# Fitting a minibinder's sheet to the helices of Q553D3

A glutamate sits beside a patch of leucine, isoleucine and phenylalanine on the helical surface of the target, the protein with UniProt accession Q553D3. A 95-residue minibinder covers this site with four strands. The structures here are models, and every effect on binding is predicted from them rather than measured.

Target sequence: NRFKSVNELYSTELSYLNSLLILRDFYFIPMEVEARVTKLFKSEEINKVFSNLKSILQISTEITHLLEERLSVSPVKIGDIFVKFAPIFKIYVEYVNNFDKVAPQLKAMTENPQSKKFFSEQRNKSRVATDINSLLIMPVQRCPRYELLLREILKHTQEDHVEFKNIKSAYESIKDINKYINDR

Starting binder: GSRVKILVMVEGDSPEKLREFAERVIEEARKLAEKLGGKITVVVTENGNRLFILITVEGLTPEEAKEIAERLKELAEELAKKLGLEVYIIVMIYK

Each variant is compared with the baseline, the best design so far.

## 1. What does K5R+M92E do on strands 1 and 4?

Predicted binding is about the same, so neither swap is kept. Binder R5 retains lysine's salt bridge to target E62 and adds a hydrogen bond to H65. Binder E92 bridges to target R70 and K84 but lies near D80, whose like charge may offset the gains.

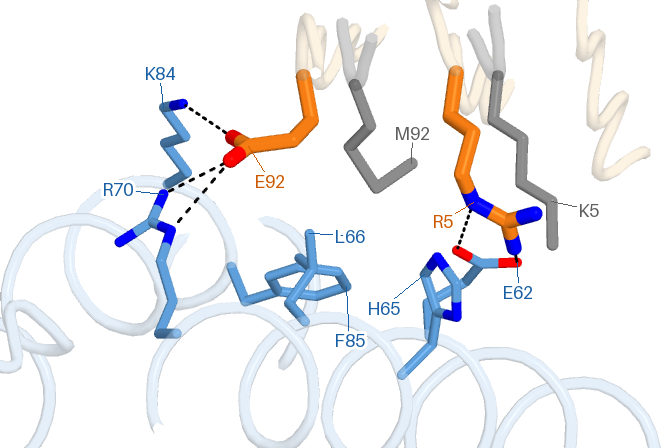
K5R+M92E, with old side chains gray, new ones orange, and target residues, including E62, H65, R70 and K84, blue. Dashes in these pictures mark polar contacts in a single prediction; some don't hold up in repeat predictions, and the text doesn't count them.

## 2. How does L7Y fare on strand 1?

Predicted binding is far weaker, and leucine stays. Binder L7 has no steady target contact, and the tyrosine variant cannot be placed reliably, so contacts do not explain the loss.

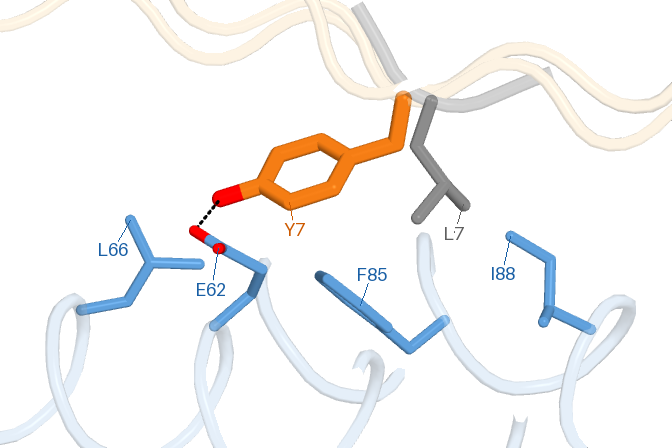
L7Y with target E62, L66, F85 and I88.

## 3. What does M92E do alone?

It leaves predicted binding essentially unchanged and is set aside. Binder M92 rests against target E62 and L66. Glutamate keeps the L66 contact and pairs with target R70 and K84, but repulsion from D80 may again cancel the benefit.

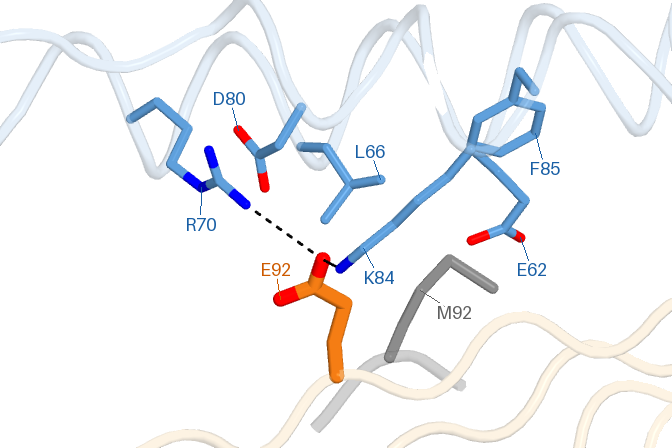
M92E with target L66, R70, D80 and K84.

## 4. What follows from N47D on strand 2?

Predicted binding is far stronger, making this variant the baseline. Binder N47 hydrogen-bonds to N52 in a target loop, while aspartate still touches N52 but bonds to target S55. A carboxylate is a good acceptor for a serine hydroxyl, which may outweigh the nearby negative charge of target E94.

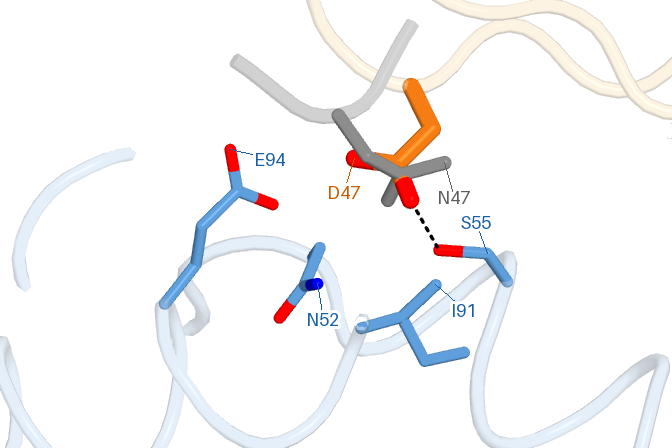
N47D with target N52, S55, I91 and E94.

## 5. What does K5R do alone?

The variant is predicted to bind far more weakly and is dropped. Like lysine, arginine bonds to target E62 and H65, and it also lies against the histidine. The binder shifts, however, and its M9 and T45 lose their packing against target K90 and K54, respectively, which may be the cost.

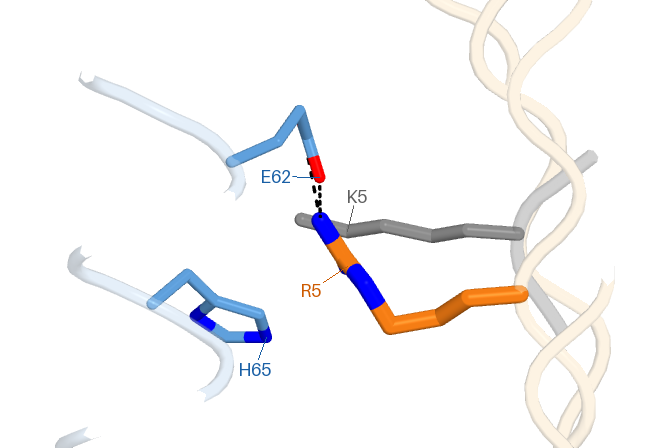
K5R with target E62 and H65.

## 6. How does K5R+Y94R compare?

Predicted binding weakens, so the baseline stands. Binder R5 keeps the bridge to target E62 but loses the hydrogen bond to H65. On strand 4, binder R94 trades tyrosine's packing against target L66 and E69 for a salt bridge to E69. The binder again shifts, so K5R may contribute to the loss.

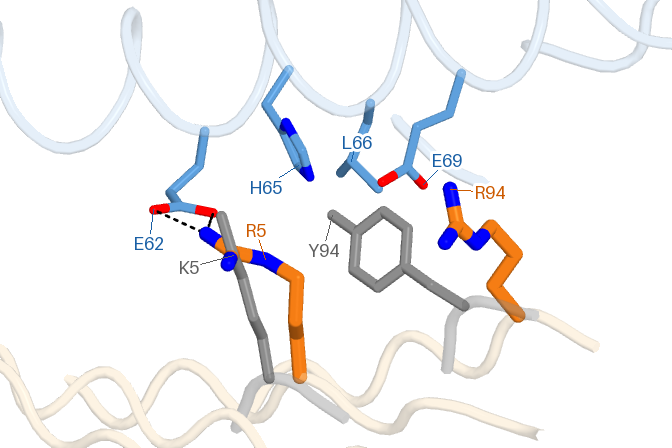
K5R+Y94R with target E62, H65, L66 and E69.

## 7. What comes of K5R+L54V+M92E?

Predicted binding is stronger, and all three swaps join N47D in the baseline. Binder R5 keeps the bridge to target E62, while binder E92 holds on to target L66 and adds a bridge to R70. On strand 3, binder L54 presses against target E62, whereas valine only grazes it. The smaller residue might make room for arginine, but no variant isolates L54V.

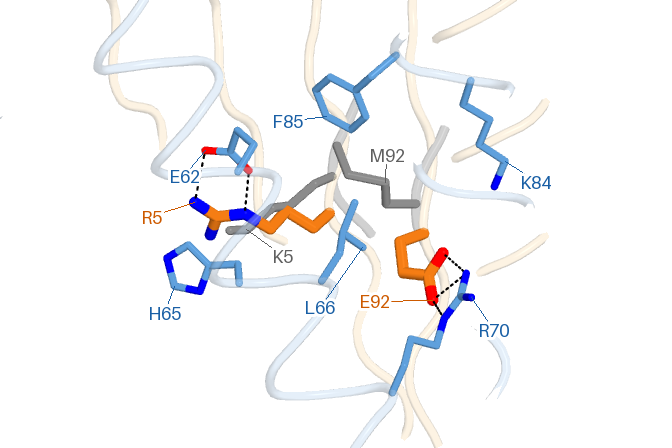
K5R and M92E with target E62, H65, L66 and R70.

## 8. What happens with M9I+E92M+Y94R?

Predicted binding becomes far weaker, and none is kept. On strand 1, binder I9 touches target I88 but lacks methionine's reach to I91. Binder M92 gives up the bridge to target R70, while binder R94 gains one to target E69. Binder E11 also loses its pairing with target K90. The blame cannot be assigned to one swap.

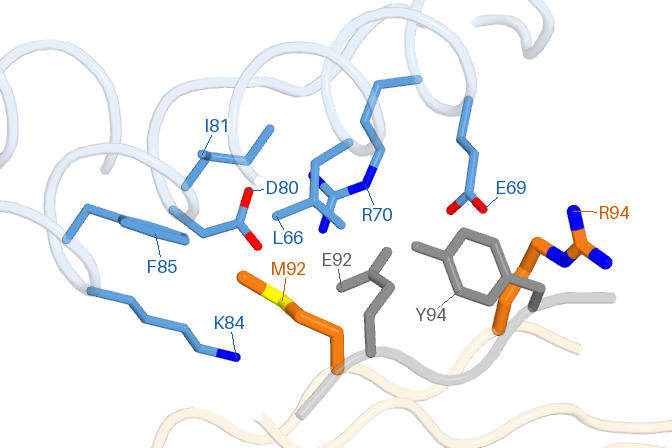
E92M and Y94R with target L66, E69, R70 and K84.

## 9. How does T41R+V91D+Y94R fare?

Little changes in predicted binding, so the baseline stays. Binder position 41, on strand 2, has no steady target contact with either side chain, and position 91, on strand 4, only brushes target K84. Binder R94 replaces packing against target E69 with a salt bridge, possibly an even trade.

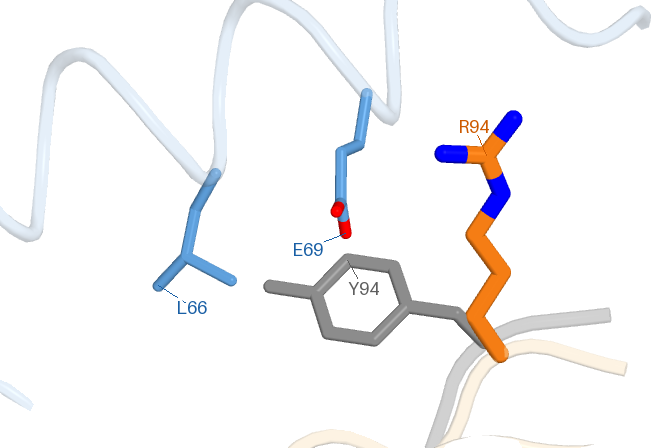
Y94R with target L66 and E69.

## 10. What is the effect of R5L+T45Q+V54Q?

Far weaker predicted binding rules this variant out. In the baseline, binder R5 pairs with target E62, binder T45 on strand 2 hydrogen-bonds to target Q58, and binder V54 skims both partners. Leucine cannot form a salt bridge, which may matter, but the variant has no dependable modeled position to reveal the cause.

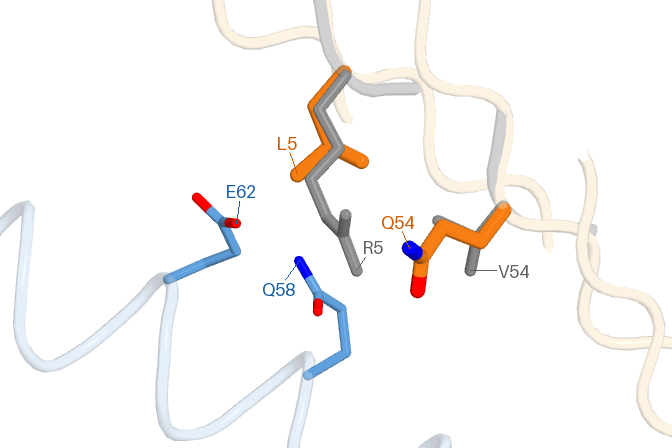
R5L and V54Q with target Q58 and E62, the old binder laid onto the new pose.

## 11. What does L7F+E58K do?

Predicted binding holds roughly level, and the pair is set aside. Binder L7 by now touches target E62 and F85, and phenylalanine meets the same residues. Binder position 58, on strand 3, makes no lasting target contact with either charge.

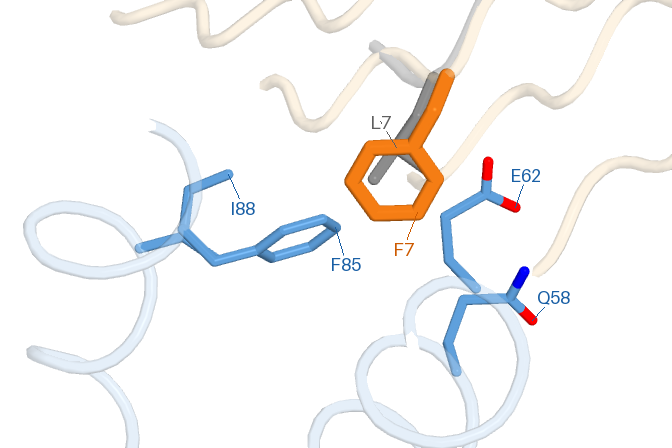
L7F with target Q58, E62, F85 and I88.

## 12. What does L7F do alone?

Predicted binding is slightly stronger, and L7F enters the baseline. Its partners remain target E62 and F85, but the broader ring may fill the space better, and binder R5 now also packs against E62. Contacts do not explain why adding E58K masks this small gain.

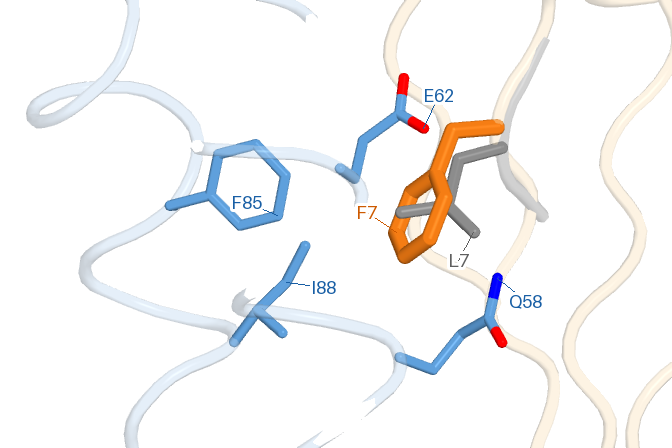
L7F alone, with target Q58, E62, F85 and I88.

## 13. How does I90Q fare on strand 4?

The swap weakens predicted binding, so isoleucine stays. Binder I90 nestles against target K84, F85 and I88, while glutamine loses the I88 contact. A polar amide probably suits this largely nonpolar patch less well.

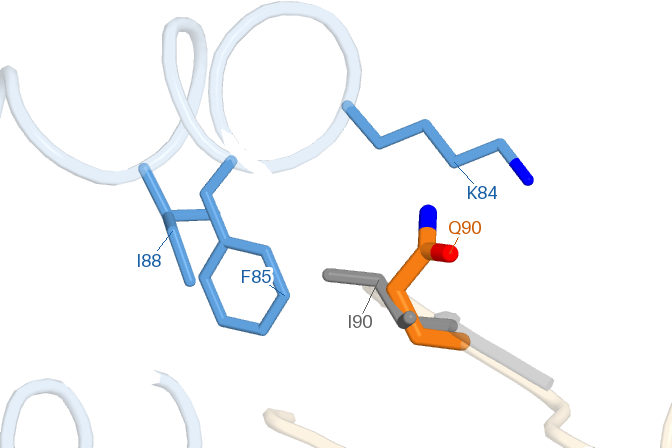
I90Q with target K84, F85 and I88.

## 14. What follows from R50L on strand 3?

Predicted binding comes out slightly weaker, and arginine stays. Binder R50 hydrogen-bonds to target S55 and lies against I91. Leucine is shorter, has no side-chain donor and scarcely reaches either, which may explain the small loss.

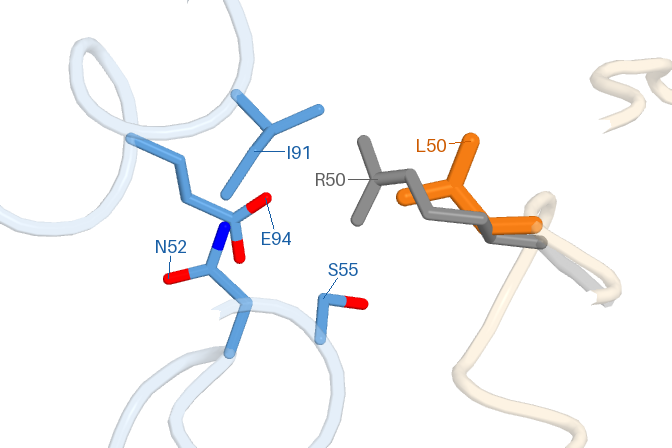
R50L with target N52, S55, I91 and E94.

## Which design comes out best?

The variant from trial 12, carrying K5R+L7F+N47D+L54V+M92E, is predicted to bind far more strongly than the start, and its interface is modeled with confidence.

Final binder: GSRVRIFVMVEGDSPEKLREFAERVIEEARKLAEKLGGKITVVVTEDGNRLFIVITVEGLTPEEAKEIAERLKELAEELAKKLGLEVYIIVEIYK

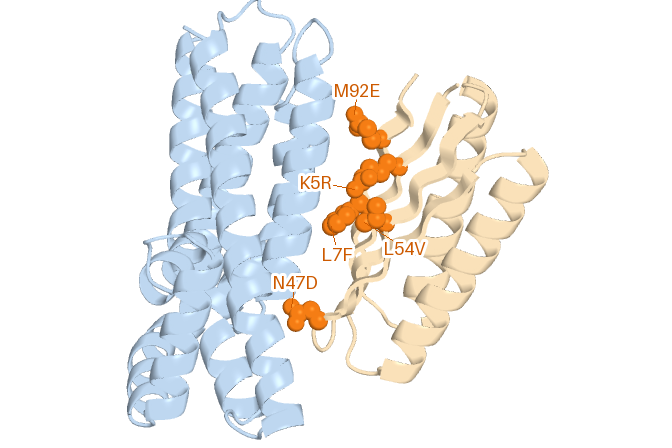
The final complex, with the target pale blue, the binder pale orange and side chains that differ from the start as orange spheres.

## What does this target want from a binder?

The predictions most clearly favor aspartate at binder position 47, accepting a hydrogen bond from target S55, with a slight preference for arginine at binder position 50 nearby. They also favor nonpolar side chains over target F85, I88 and I91, supplied by binder F7, M9 and I90.

Around that patch, the best model pairs binder R5 with target E62, binder E92 with target R70, and binder T45 with target Q58. R5 and E92 improve predicted binding only in the combination that includes V54.

The predictions argue against tyrosine at binder position 7, at least in the starting design, glutamine at 90, K5R alone, and the combinations M9I+E92M+Y94R and R5L+T45Q+V54Q. An added salt bridge is not enough by itself: Y94R forms one each time, yet no variant carrying it improves predicted binding.